User: What surface does this 72-residue minibinder cover on its target, a Cupin 2 conserved barrel domain-containing protein from Candidatus Zambryskibacteria?

Target: MPKEGKMPKPRPVRHVLAETVDQFLHAPLKQGSRVVEESKRLYEDGFPVRFIQNYNVTYRLAEVHIHEDDIFLCMDGSVHFILGGQLVNPWTKDGLTFLADSINGGEEVVLNKGDWLHIPAGQAHQHLTPRLCHLMVVKVAPPEGQVRLDYLKGIKPKEGSVK

Starting binder: DEIIIDVDIELNENGRIKELDFDIETSDNDILEKLMKKKDEIAEYLKEFYQKDDPDVTEVRVYLYNPNIEPV

Modelled complex:
Amino acid sequence: MPKEGKMPKPRPVRHVLAETVDQFLHAPLKQGSRVVEESKRLYEDGFPVRFIQNYNVTYRLAEVHIHEDDIFLCMDGSVHFILGGQLVNPWTKDGLTFLADSINGGEEVVLNKGDWLHIPAGQAHQHLTPRLCHLMVVKVAPPEGQVRLDYLKGIKPKEGSVK
Amino acid sequence: DEIIIDVDIELNENGRIKELDFDIETSDNDILEKLMKKKDEIAEYLKEFYQKDDPDVTEVRVYLYNPNIEPV
């Protein structure tokens, strides 16, 4: 491996006050699922936590990530997960996250305020929020690298937007 | 309420249309769920529609999104 003669600088320490996080939980409600707008600056500046509002999400695509684990914390409200099983008719834009209309099999889990969930790379998940929740999500590298799932083998990224 | 449709076209070796991918976006989840129930029917209709003028078409696929529901 080539070396360029410089070492990268350490990434800066980031300190986020509880009062700031509380403001994210009081962001205006919008139907859907998205990173709380007021928190986007933190993530874009390298704070590795996503603060997500889910409001009236009665349907969403199921997902599996082969390159990263998800760590969720339910910060308030509740959220219903279907975990495991296999994606039905999966597709992908980037070869790393696969999306589908549904999961075949799997187990239902409800997260309430204060509950944690670790979804290892390769585990399918679909989460719905009939009312409201706020989630914290951290993405971590899986300990043994990118996983291989036989049922996803051969699925090529579809042409078009990465969005 | 807005519905946005993007189409990606793959051509064959002769430069004629071979495959089409339709990306259909709507922020209305009720509309999205209704469209999702008919996704295969819509894809087959579009395939037959395009085959009238483009006989080399072999596949039409439909993908449905709500831009207000971001993957995590």

Advisor: It covers several strands and neighboring loops. The binder's tail runs along target Ser33 and Arg34, its helix lies against target Tyr59 and Asp101, and its sheet faces target Trp91 and Lys158. All structures and outcomes here are computed predictions about the interface, not measurements.

User: Call the best design so far the baseline; edited residues are always the binder's. Asn29 hydrogen-bonds to the backbone of target Tyr59, and Glu70 contacts target Ser33, Arg34 and Arg60. How does N29V+E70N stack up?

Advisor: Behind the baseline, as predicted. No reliable pose emerges, so neither edit can be singled out.

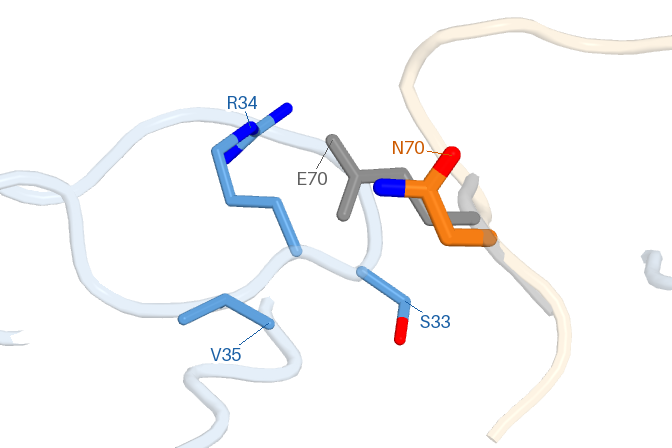
E70N near target Ser33, Arg34 and Val35, with the old side chain gray, the new one orange and target residues blue. Throughout, dashed lines are the polar contacts of just the one model drawn; the discussion ignores those that don't recur across predictions.

User: Asp8 grazes target Lys158 to Gly160, and Ile69 rests on target Gly32, Ser33, Val57 and Arg60. Is binding up, down or flat with D8F+I69D?

Advisor: Predicted binding is down, and the placement is uncertain. A charge may be unwelcome where isoleucine packs.

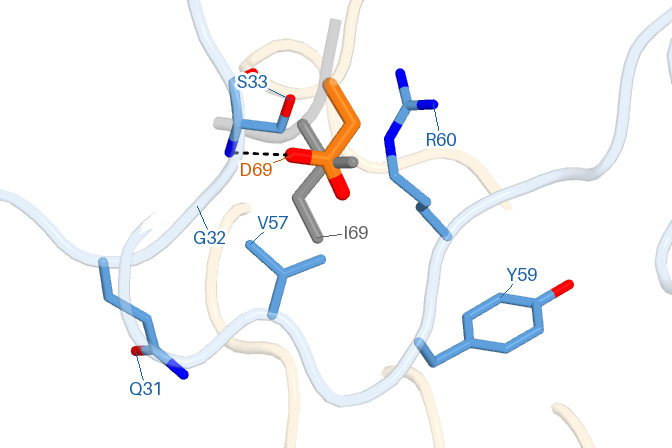
I69D beside target Ser33, Val57 and Arg60.

User: Asn68 and Glu70 both pair with the backbone of target Ser33. Does N68G+E70S lose affinity?

Advisor: Yes, predicted affinity is lost, with no dependable pose. Glycine and serine might leave the tail too flexible.

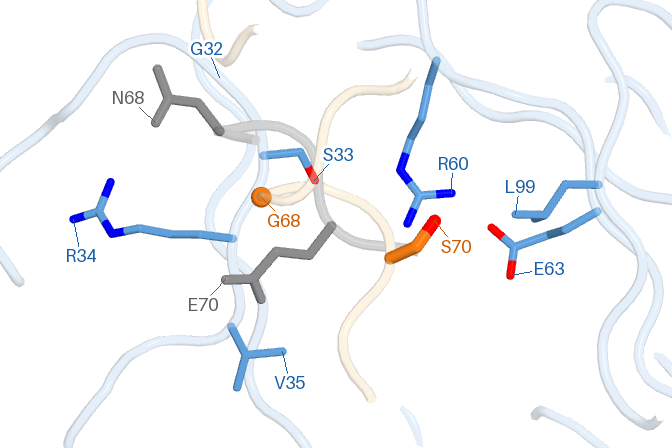
N68G+E70S near target Ser33, Arg34 and Arg60.

User: Glu33 brushes target Thr58 and Tyr59, while Ile69 sits against target Val57 and Arg60. How does E33G+I69M compare?

Advisor: It is predicted to fall short. Its pose is unresolved, though glycine could weaken the helix and methionine could fit poorly.

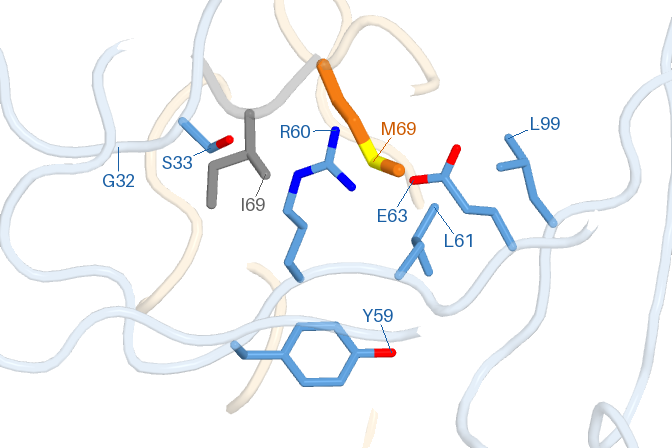
I69M near target Ser33, Tyr59 and Arg60.

User: Glu10 has no stable contact, and Tyr63 lies against target Trp91 and Lys158. Where does E10F+Y63F stand?

Advisor: Ahead in the predictions, so it becomes the baseline. Phe10 lies along target Lys158 to Ser161, while Phe63 keeps only target Trp91. Binder Asp6 and Asp8 gain salt bridges to target Lys163, and binder Ile9 pairs backbones with target Val162. The new ring plausibly helps settle this target loop, though neither edit is tested alone.

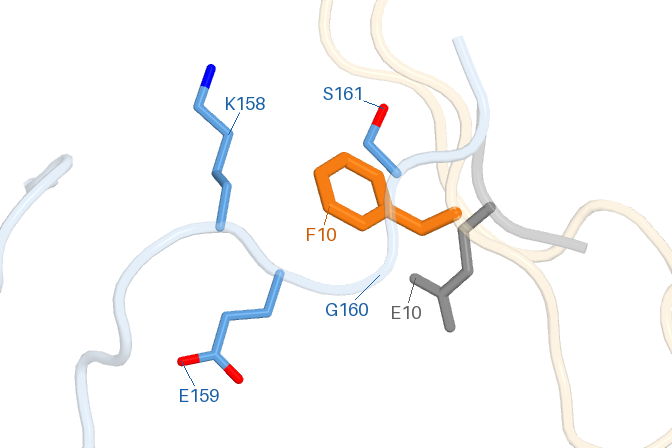
E10F beside target Lys158, Glu159, Gly160 and Ser161.

User: Met36 touches target Tyr59 and Asp101, and Ile69 touches target Gly32, Ser33, Val57 and Arg60. Up, down or flat for M36R+I69V?

Advisor: Up, by prediction, and both edits carry forward. Arg36 keeps both partners, and Val69 drops only target Gly32. Binder Asn29 and Lys39 add packing against target Tyr59 and Asp101, respectively. Arginine may suit the nearby acid, although no salt bridge from it appears.

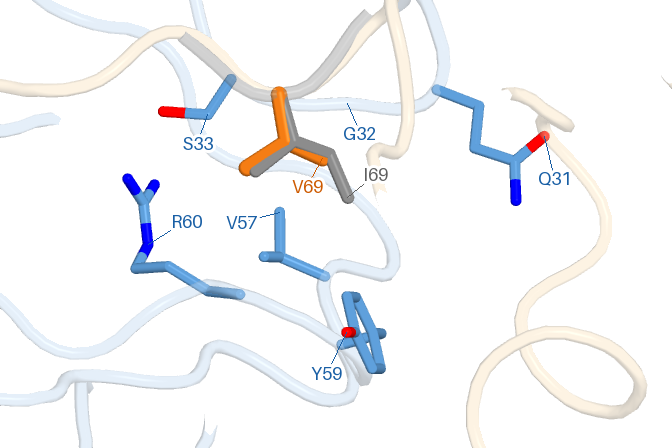
I69V among target Gly32, Ser33, Val57 and Arg60.

User: Asn29 now contacts target Thr58 and Tyr59, and Val69 meets target Ser33, Val57 and Arg60. Does N29S+V69N lose affinity?

Advisor: Yes, the predicted loss is large, and no trustworthy pose remains. Position 69 may need a beta-branched hydrophobic residue, but every edit there has a companion.

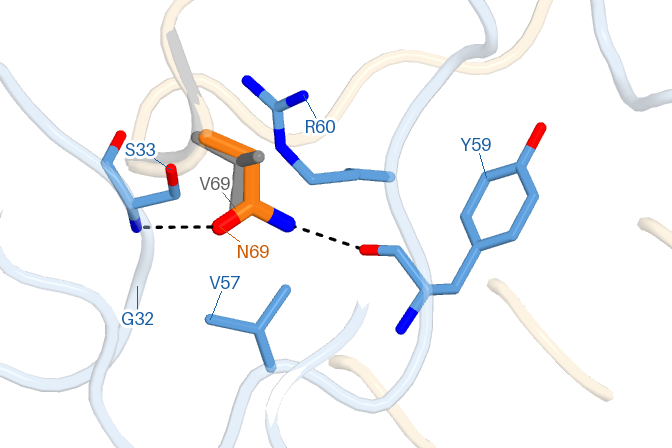
V69N near target Ser33, Val57 and Arg60.

User: Asp21 forms a salt bridge with target Lys158, and Arg36 rests on target Tyr59 and Asp101. How does D21E+R36K compare in affinity?

Advisor: Its expected affinity falls short. Glu21 loses the bridge and only grazes target Lys93, while Lys36 loses target Tyr59. Both charges are conserved, so length and shape probably matter.

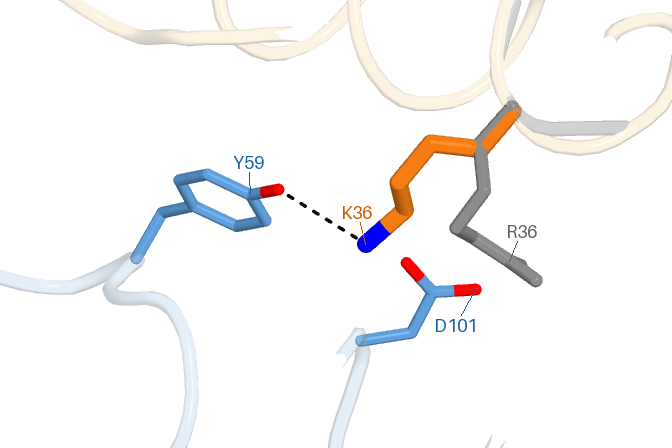
R36K near target Tyr59 and Asp101, with the old binder laid onto the new pose.

User: Tyr65 leans on target Leu61 and Trp91. How does Y65E stack up?

Advisor: Roughly level in the predictions, so the baseline keeps tyrosine. Glu65 hardly reaches either partner, and both bridges to target Lys163 disappear. The contacts don't explain why this costs so little.

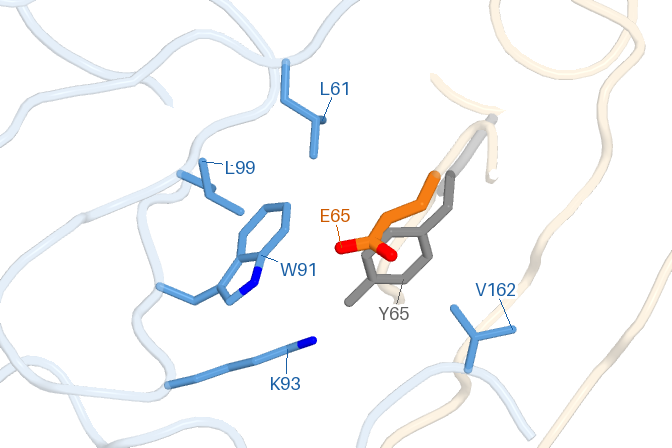
Y65E near target Leu61 and Trp91.

User: Phe10 covers target Lys158 to Ser161, and Leu64 skims target Tyr59 and Leu61. Up, down or flat for F10T+L64N?

Advisor: Far down, as computed, with no reliable placement. Losing the ring may release the target loop, or asparagine may disturb the binder's fold.

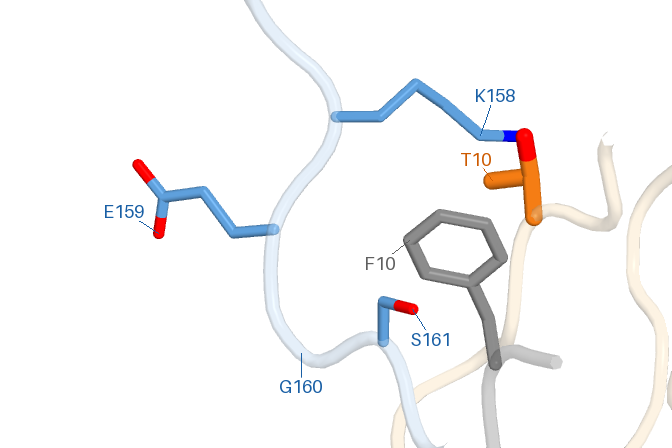
F10T near target Lys158 to Ser161, with the variant laid onto the earlier design's pose.

User: Glu19 bridges to target Lys158, and Asn68 makes backbone hydrogen bonds with target Ser33 and Arg34. Does E19K+N68W lose affinity?

Advisor: Yes, modelled affinity drops. Trp68 keeps those bonds and touches target Gln31. Lys19 switches to target Glu159, and binder Asp21 also loses its bridge to target Lys158. Giving up two bridges to that lysine may be the cost.

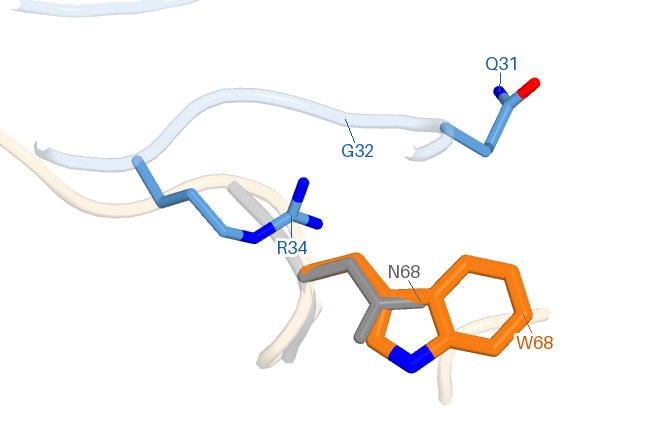
N68W beside target Gln31, Gly32 and Arg34.

User: With Glu19 bridging to target Lys158 and Leu64 skimming target Tyr59 and Leu61, how does E19R+L64Q compare?

Advisor: It falls far short in the predictions, without a credible pose. Arginine might repel the lysine, and a polar residue at 64 is again suspect.

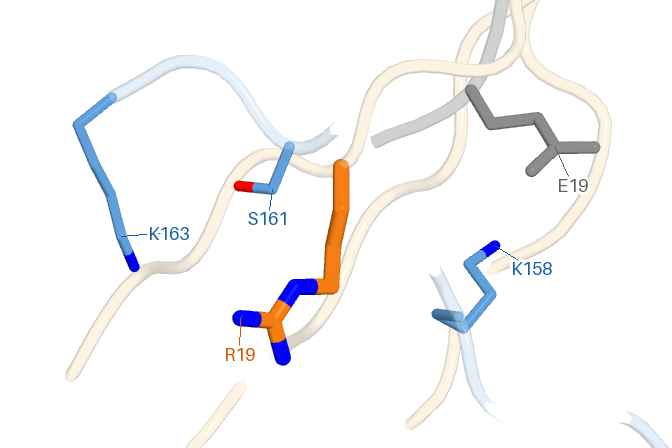
E19R near target Lys158, Ser161 and Lys163, with the variant laid onto the earlier design's pose.

User: Pro71 only brushes target Arg60 and Glu63. Where does P71Y stand?

Advisor: Ahead on predicted binding, and it becomes the baseline. Tyr71 packs against target Arg60, Leu61 and Leu99 and hydrogen-bonds to the backbone of that Leu61. Binder Tyr65 gains a hydrogen bond to target Trp91. Filling this space apparently outweighs losses elsewhere, including binder Arg36's contact with target Tyr59.

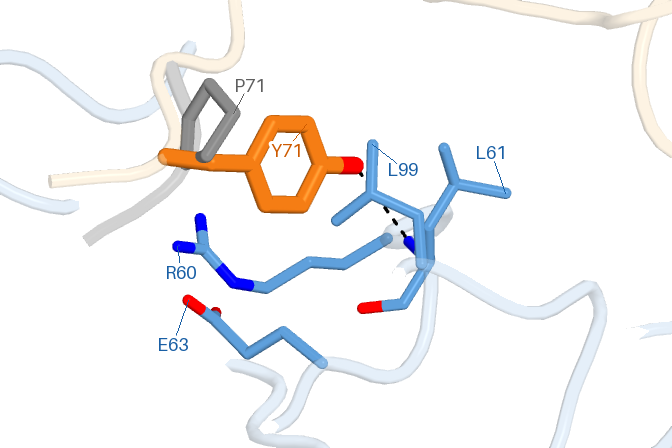
P71Y among target Arg60, Leu61, Glu63 and Leu99.

User: Leu32 touches target Tyr59, and binder Glu59 bridges to target Lys158. Up, down or flat for L32M+E59Q?

Advisor: Down, by prediction. Met32 keeps its partner, but neutral Gln59 loses the bridge, and binder Asn29 loses contacts with target Thr58 and Tyr59. Either loss could matter.

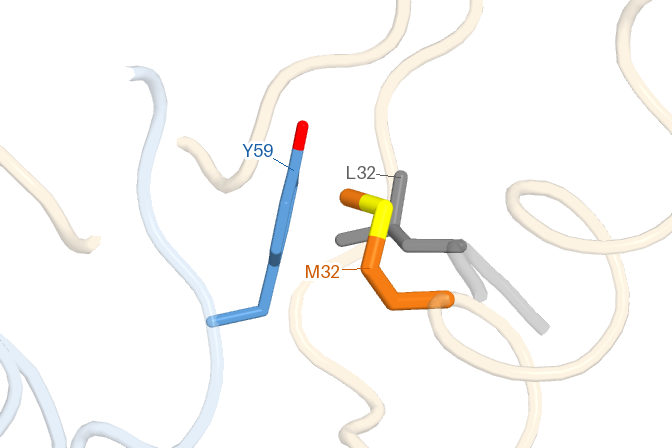
L32M beside target Tyr59.

User: Lys39 forms a salt bridge with target Asp101, and Asn68 bonds to target Ser33 and Arg34. Does K39S+N68T lose affinity?

Advisor: Yes, a loss is predicted. Thr68 preserves the backbone bonds, while Ser39 scarcely reaches target Asp101. That missing bridge is a likely cause, though binder Asp21 and Tyr65 also lose contacts.

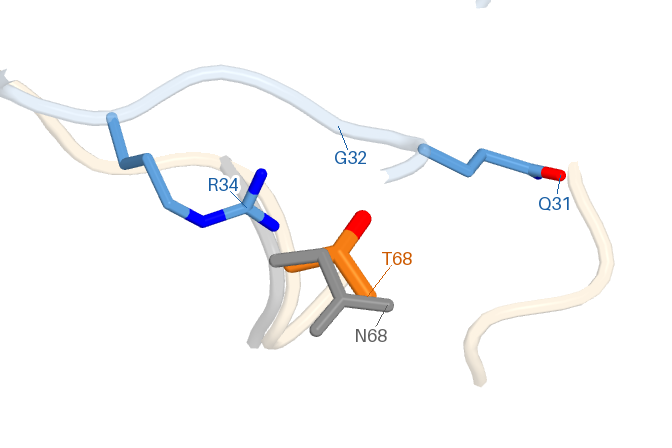
N68T beside target Gln31, Gly32 and Arg34.

User: Asn29 hydrogen-bonds to target Thr58 and rests on target Tyr59, which Glu33 only grazes. How does N29D+E33I compare?

Advisor: It is predicted to outperform the baseline, and both edits are kept. Asp29 adds hydrogen bonds to the backbones of both target residues. Ile33 and binder Arg36 pack against target Tyr59, and binder Leu64's backbone bonds to it. Aspartate accepts hydrogen bonds well and isoleucine suits an aromatic face, so both may contribute.

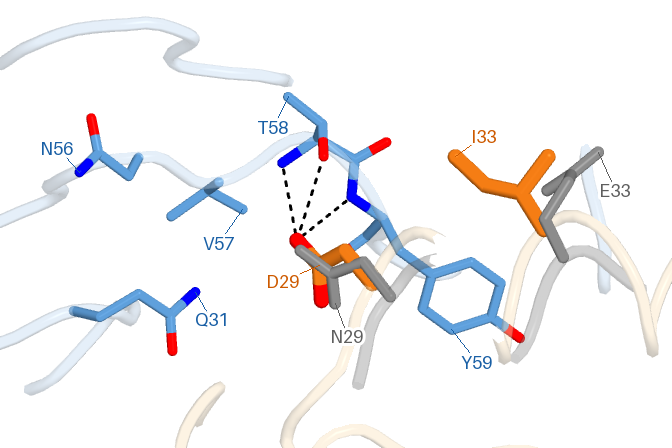
N29D+E33I near target Val57, Thr58 and Tyr59.

User: Asp21 packs against and bridges to target Lys158, and Ser27 lightly touches target Gln31. How does D21E+S27E stack up?

Advisor: Far behind, as modelled. Glu21 keeps the bridge and Glu27 finds no stable partner, but binder Asp29 loses its hold on target Thr58. Another acid nearby may unsettle that region.

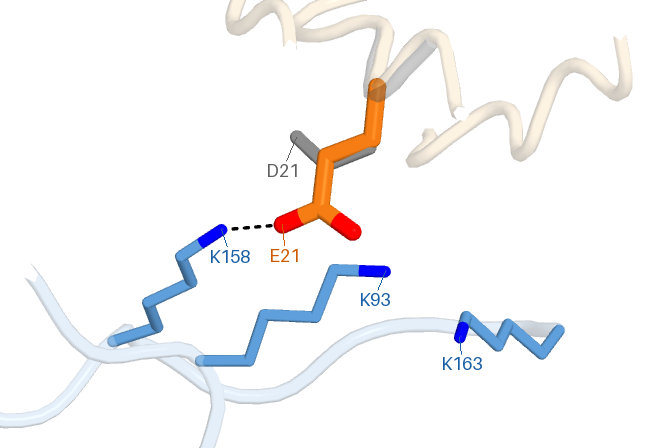
D21E near target Lys93, Lys158 and Lys163, with the old binder laid onto the new pose.

User: Asp21 has that same bridge, while Asp28 has no lasting target contact. Up, down or flat for D21E+D28S?

Advisor: Computed binding is down. Glu21 touches target Lys158 without bridging, and Ser28 gains nothing. All three variants with Glu21 fare worse, suggesting that the shorter acid fits better, though none isolates it.

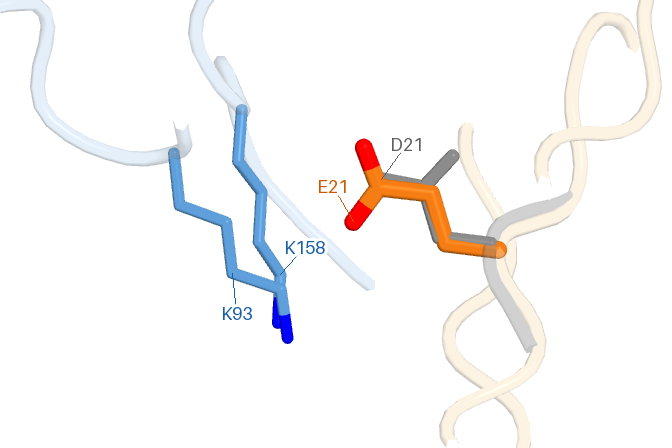
D21E near target Lys93 and Lys158, with the old binder laid onto the new pose.

User: Asp23 bridges to target Lys93, and Glu70 contacts target Ser33, Arg34, Val35 and Arg60. Does D23Y+E70F lose affinity?

Advisor: Yes, predicted affinity falls sharply. Tyr23 lies against target Trp91 and Lys93, and Phe70 against target Val35, Arg50 and Ile52. The salt bridge and the hydrogen bond to target Val35's backbone are gone, and the added packing apparently cannot replace them.

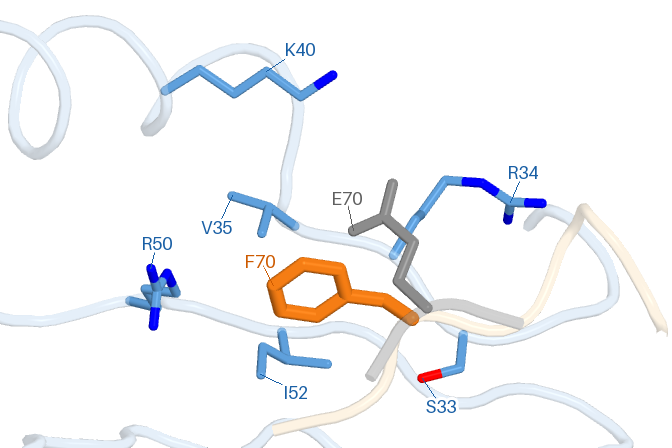
E70F near target Arg34, Val35, Arg50 and Ile52.

User: Which design comes out best overall?

Advisor: The one carrying E10F+N29D+E33I+M36R+Y63F+I69V+P71Y. It is predicted to bind far better than the start, with a confidently modelled interface.

Its sequence: DEIIIDVDIFLNENGRIKELDFDIETSDDDILIKLRKKKDEIAEYLKEFYQKDDPDVTEVRVFLYNPNVEYV

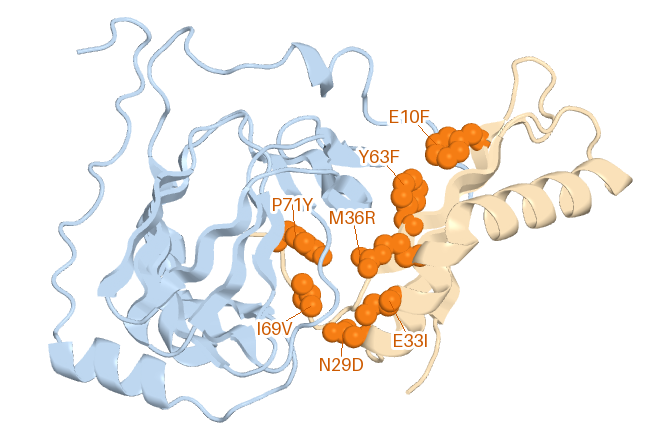
The final complex, with the target pale blue, the binder pale orange and side chains that differ from the start as orange spheres.

User: What does this target want from a binder?

Advisor: The predictions favor a tail that pairs with target Ser33's backbone, with valine or isoleucine at 69, glutamate at 70 and tyrosine at 71, the only gain traced to a single edit. On the helix, they favor Asp29 for target Thr58, packing from Leu32, Ile33 and Arg36 around target Tyr59, and Lys39 opposite target Asp101. On the sheet, they favor aromatic rings at 10 and 63, acids at 19, 21 and 59 around target Lys158, and Asp23 facing target Lys93.

They disfavor polar residues at 64 or 69, positive charge at 19, a longer acid at 21, and trading the acids at 23 and 70 for rings. These cautions come from paired edits, so each remains an inference.